# Nanobody variants against ribosomal protein uS11

Target, small ribosomal subunit protein uS11 from Pelodictyon phaeoclathratiforme: MATISKKKKKVKVTPEGAVHIKASFNNIMVTITDLQGNTVSWSSAGKNGFKGSKKNTPYASQITSEAAAKEAYDLGMRHVNVFIKGPGAGRDAAIRALQGAGLDVRTIKDITPLPHNGCRPPKRRRV

Starting nanobody (VHH): QVQLVESGGGLVQAGGSLRLSCAASGFTFSRAIMAWYRQAPGKQRELVAAILSTGRTNYADFVKGRFTISRGNAKNTVYLQMNSLSVEDTAVYYCATIVDPFSDSEWDYWGQGTQVTVSS

Folding the sequences together gives this model.
Amino acid sequence: MATISKKKKKVKVTPEGAVHIKASFNNIMVTITDLQGNTVSWSSAGKNGFKGSKKNTPYASQITSEAAAKEAYDLGMRHVNVFIKGPGAGRDAAIRALQGAGLDVRTIKDITPLPHNGCRPPKRRRV
Amino acid sequence: QVQLVESGGGLVQAGGSLRLSCAASGFTFSRAIMAWYRQAPGKQRELVAAILSTGRTNYADFVKGRFTISRGNAKNTVYLQMNSLSVEDTAVYYCATIVDPFSDSEWDYWGQGTQVTVSS
Repeated sequence: MATISKKKKKVKVTPEGAVHIKASFNNIMVTITDLQGNTVSWSSAGKNGFKGSKKNTPYASQITSEAAAKEAYDLGMRHVNVFIKGPGAGRDAAIRALQGAGLDVRTIKDITPLPHNGCRPPKRRRV
Repeated sequence: QVQLVESGGGLVQAGGSLRLSCAASGFTFSRAIMAWYRQAPGKQRELVAAILSTGRTNYADFVKGRFTISRGNAKNTVYLQMNSLSVEDTAVYYCATIVDPFSDSEWDYWGQGTQVTVSS
């Protein structure tokens, strides 16, 4: 059935937004929002047909990020701040895929909750 | 305070149908992405379906056209219509949302879950 292919809304978005890349051991999820927090597009490795161990590869990360980014670009988005979280071999591939889809990546912030040095203004919590 | 409350689960024979509902409160529902996940005994939680504020929907491959996610923004409720159920669909079904994309978690809020049991 054609349910997935028919529901692209034509609502234009502002040219600025945020990309949230959340990685886990079994998946990668890319969510793109406007500045008001409305979700414009999203994708995951599972959504793009990757299965099992292939879900957490650089190629799966590239395809997943590209899918979400192209949707946002087609709706009018051009400039993004990227927030990336979680372990993943494919995080560089995901970021490059955003650029390859035509999005201007303004900033990149790693918000992974690691025991290692978080930025500290004022070191507001480490442990 | 954000609340997600699932309902509509139960026991159903294979081939049957159920409609799940998730009533939401405490956030701007019309702007949020809403999703259904499920977790079978001994398995990891897995995506079933999601619906964006734009109305665009996404389904896991195993759904194969059997389930339909929808949202009633006037009622702050997301639905999952499940048809042609099989034993493999037996699981606890959870409603989830992202309210703050800058949070530490992949999905910010989860409901308590509703049990779906499909008998052969």

The target site spans strands bearing H20, K22, M29, V40, W42, F83 and K85, the Q36–T39 loop, and helix residues including E71 and L75.

All structures and binding changes here are computed, and none has been checked by experiment. Numbering runs sequentially along each chain, without an antibody scheme. Each step mutates the binder's best version so far, called the baseline.

## The CDR3 loop

Q: The starting binder has no reliable pose, so the partners of its I98 are unknown. Will I98->F let it engage the target more strongly?

A: No, about as strongly, by prediction. The pose stays uncertain with the aromatic ring, and I98 remains.

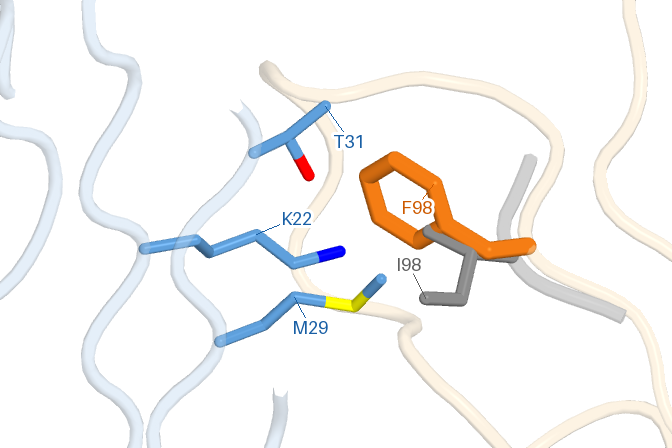
I98->F near target K22, M29 and T31, with the old binder overlaid on the new pose (old side chain gray, new orange, target residues blue). The close-ups each come from a single predicted structure, whose polar contacts are dashed; only those that persist from model to model count as bonds in the text.

Q: Binder S103 likewise has no assignable contacts. Does S103->E disrupt association?

A: Probably, the prediction suggests. Without a dependable pose, the effect of the added charge cannot be traced. S103 stays.

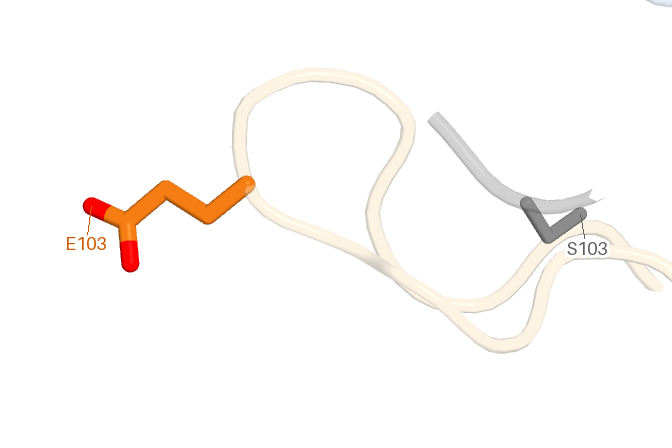
S103->E, with the old binder overlaid on the new pose and no target residue near enough to draw.

## CDR1, alone and with CDR3

Q: Binder R31, in CDR1, also has unknown partners. Would R31->Q be a step backward?

A: No, it is a large predicted step forward and becomes the baseline. A credible pose appears: Q31 hydrogen-bonds to the backbone of target Q36, rests against G37 and N38, and pairs its backbone with T39. A neutral amide may suit this loop on a basic target better than a long, positive arginine.

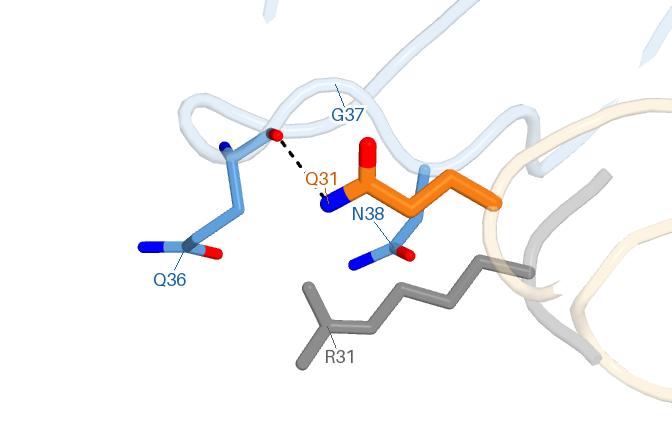
R31->Q beside target Q36, G37 and N38.

Q: Binder Q31 holds that loop, while the backbone of S105 in CDR3 hydrogen-bonds to target K22. Is binding lower or higher after Q31->N + S105->G?

A: Far lower, as modelled, so both are dropped. The pose becomes unreliable again. A shorter amide and a more flexible CDR3 could each contribute.

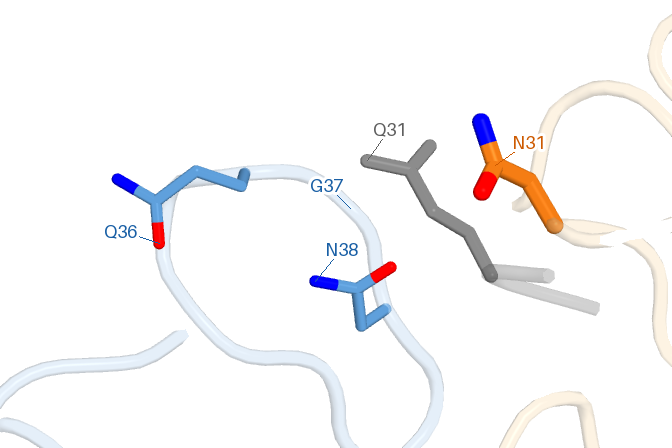
Q31->N beside target Q36, G37 and N38.

Q: Binder F102, in CDR3, lies against target H20, F83 and I111, its backbone bonded to K85. What does Q31->N + F102->L do to binding strength?

A: Predicted strength decreases, and the baseline stands. L102 keeps those contacts, whereas N31 only grazes the target loop. That suggests asparagine is too short, although neither mutation is tested alone.

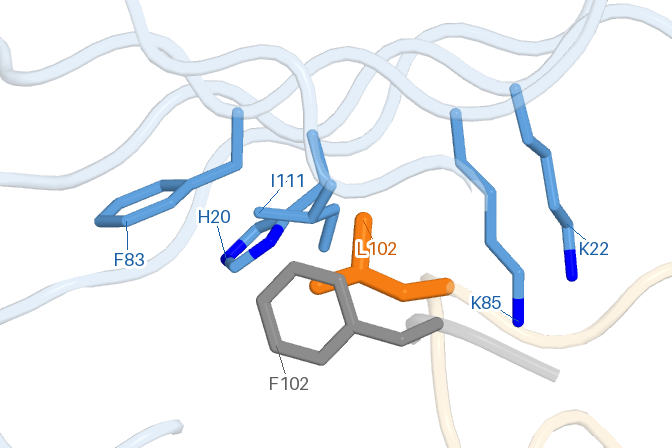
F102->L among target H20, K22, F83, K85 and I111.

## The CDR2 loop

Q: Binder R56 leans on target E71 and L75. Which word describes the predicted binding consequence of R56->F?

A: None. F56 keeps target L75 and trades E71 for I4, S5 and K8, while some binder contacts with target T39 and I111 disappear. Gains and losses may cancel, and R56 stays.

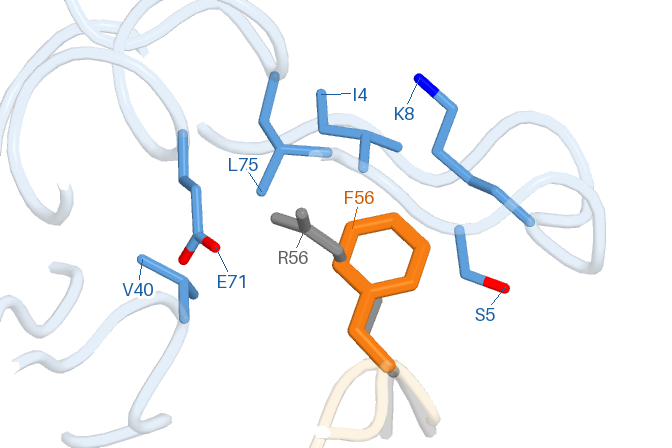
R56->F with target I4, S5, K8, V40, E71 and L75.

Q: Binder S53 touches target N38 and hydrogen-bonds to T39, while binder T54 meets target V11 and V40. Will S53->G + T54->V strengthen engagement?

A: Yes, slightly, by prediction, and both carry forward. G53 retains backbone pairing with target T39. V54 keeps threonine's partners and adds packing and a backbone bond to T39. Together they may seat CDR2 more snugly.

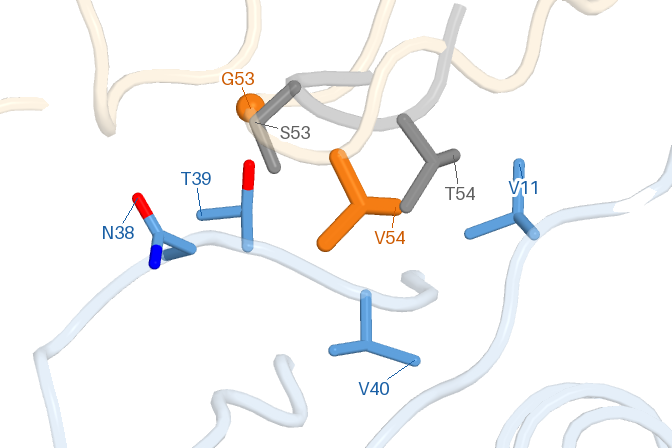
S53->G + T54->V against target V11, N38, T39 and V40.

## Across the strands and the target loop

Q: Binder F102 covers target H20, F83 and I111. Does F102->R disrupt association?

A: Yes, modelled association weakens, so F102 stays. Arginine still reaches target F83 and I111 but loses H20. This largely nonpolar patch probably prefers a ring to a charge.

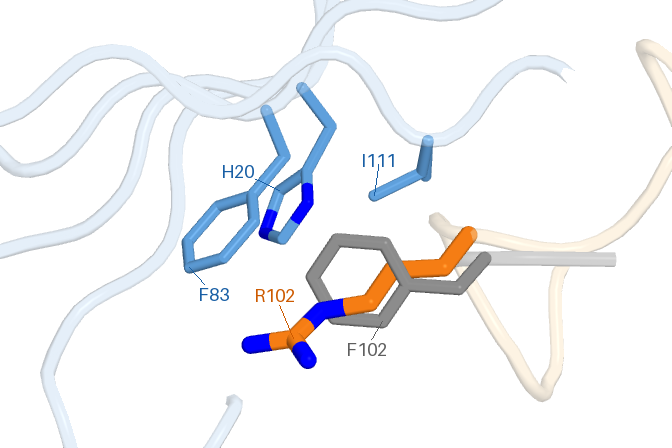
F102->R near target H20, F83 and I111, with the old binder overlaid on the new pose.

Q: Binder Q31 lies along target Q36–T39. Would Q31->H set the binder back?

A: Yes, predicted binding worsens, and Q31 remains. Histidine preserves the loop contacts and adds a hydrogen bond to target N38, although binder I33 loses a backbone bond to target T39. The contacts do not clearly explain the decline.

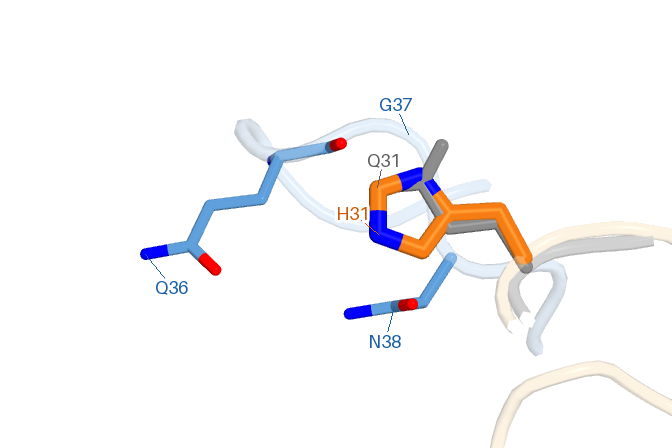
Q31->H beside target Q36, G37 and N38.

Q: Binder I33, in CDR1, touches target W42 and bonds through its backbone to T39. Is binding lower or higher after I33->L?

A: Higher, as computed, and L33 joins the baseline. It keeps both contacts and also packs against target T39, while binder D108 gains a salt bridge to target K22. Branching farther from the backbone may improve the fit.

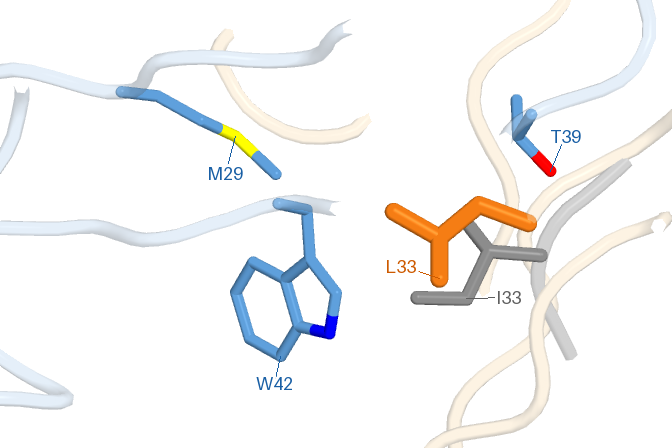
I33->L with target M29, T39 and W42.

Q: Binder Q31 bonds to the backbone of target Q36, while E106 in CDR3 hydrogen-bonds to target S24 and N27 and touches M29. How does Q31->T + E106->N affect binding strength?

A: Predicted strength falls sharply, and neither is kept. T31 loses target Q36 and G37, and N106 retains only M29. Both shorter side chains seem unable to reach their polar partners, but their effects cannot be separated.

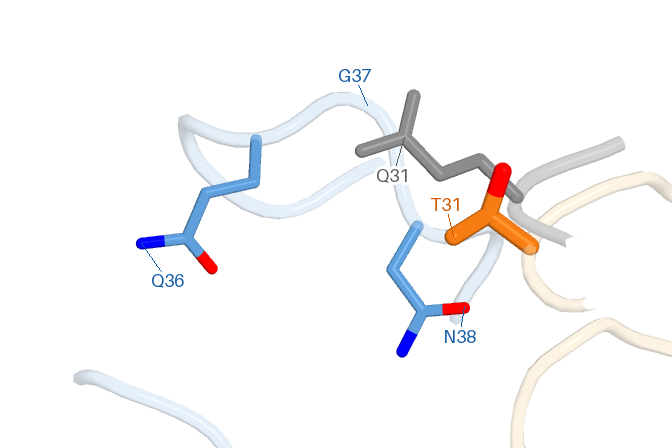
Q31->T beside target Q36, G37 and N38.

## CDR2 and the CDR3 tip

Q: Binder V54 nestles against target V11, T39 and V40. What is the predicted consequence of V54->T?

A: Decline. Threonine touches only target V11, and CDR1 loses backbone bonds to target T39. Swapping a methyl for a hydroxyl probably suits this nonpolar spot poorly. The reversal supports a role for valine in the earlier paired gain, and V54 stays.

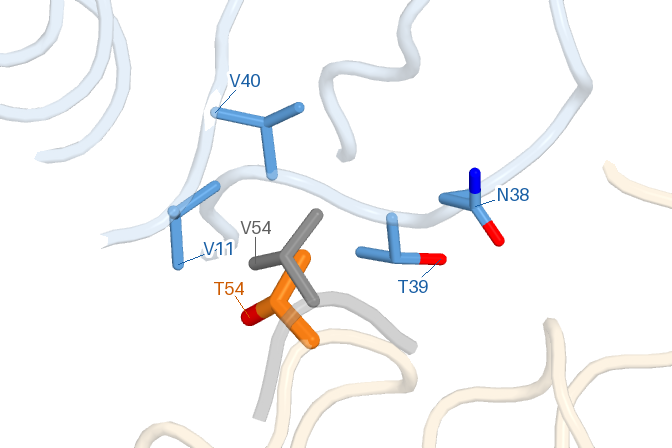
V54->T near target V11, N38, T39 and V40.

Q: Binder S103 now hydrogen-bonds to target K22. Will S103->F let the binder engage more strongly?

A: No, far less strongly, by prediction, so S103 remains. F103 gives up target K22 for K85 and R120, and neighboring binder F102 loses target I111 and its bond to K85. The bulky ring probably displaces the CDR3 tip.

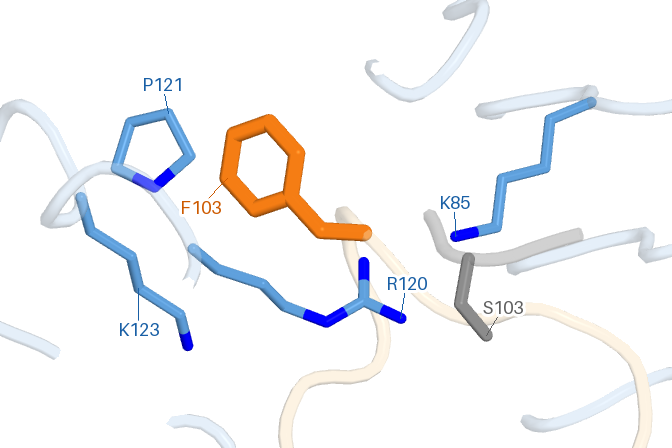
S103->F near target K85, R120, P121 and K123, with the old binder overlaid on the new pose.

Q: Binder L52, in CDR2, spreads over target T39, V40, S41 and W42. Does L52->A disrupt association?

A: No, predicted association improves, and A52 is kept. It touches only target T39 and V40, but binder N58 gains a hydrogen bond to target E71, and binder F102 adds packing against target K85. Less bulk may let the surrounding loops settle closer.

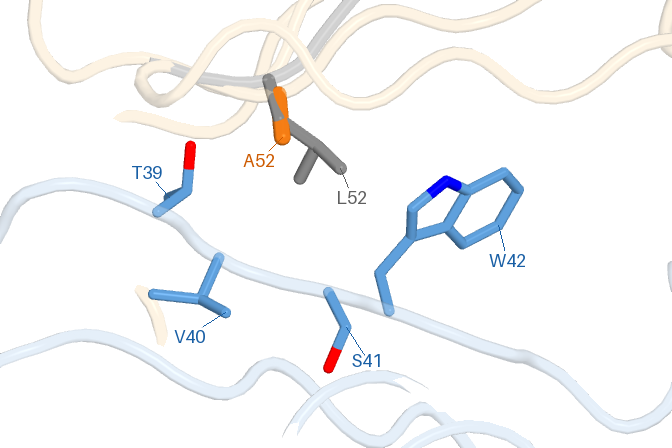
L52->A against target T39, V40, S41 and W42.

## The whole interface

The best design carries R31->Q + I33->L + L52->A + S53->G + T54->V and is predicted to bind far better than the start.

Its sequence: QVQLVESGGGLVQAGGSLRLSCAASGFTFSQALMAWYRQAPGKQRELVAAIAGVGRTNYADFVKGRFTISRGNAKNTVYLQMNSLSVEDTAVYYCATIVDPFSDSEWDYWGQGTQVTVSS

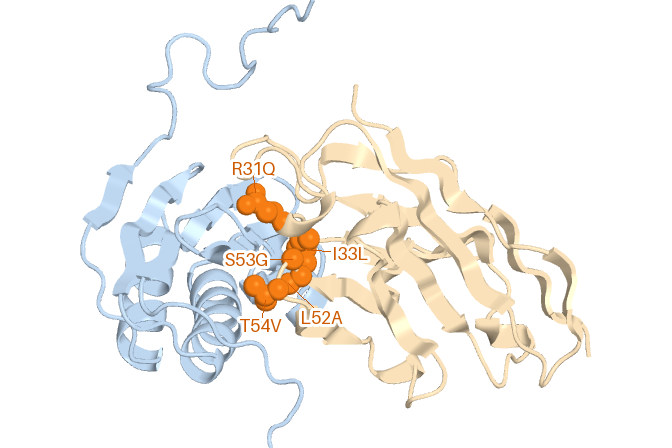
The final complex, target pale blue and binder pale orange, with side chains that differ from the start as orange spheres.

The predictions favor backbone hydrogen bonds from CDR1 and CDR2 to target T39. Around these, the binder does best with glutamine at 31, leucine at 33 against target W42, small alanine at 52, and nonpolar valine at 54 against target V11 and V40. Glycine at 53 accompanies them but is never tested alone.

In CDR3, they favor aromatic F102 on target H20, F83 and I111, and small, polar S103 beside target K22. The binder's acidic side chains also find partners, D104 at target K85 and E106 at target N27 and S44, though their individual contributions are untested.

The predictions argue against arginine or histidine at binder position 31, threonine at 54, arginine at 102, and phenylalanine or probably glutamate at 103. Shorter side chains at 31 also fare poorly, though only in paired mutations.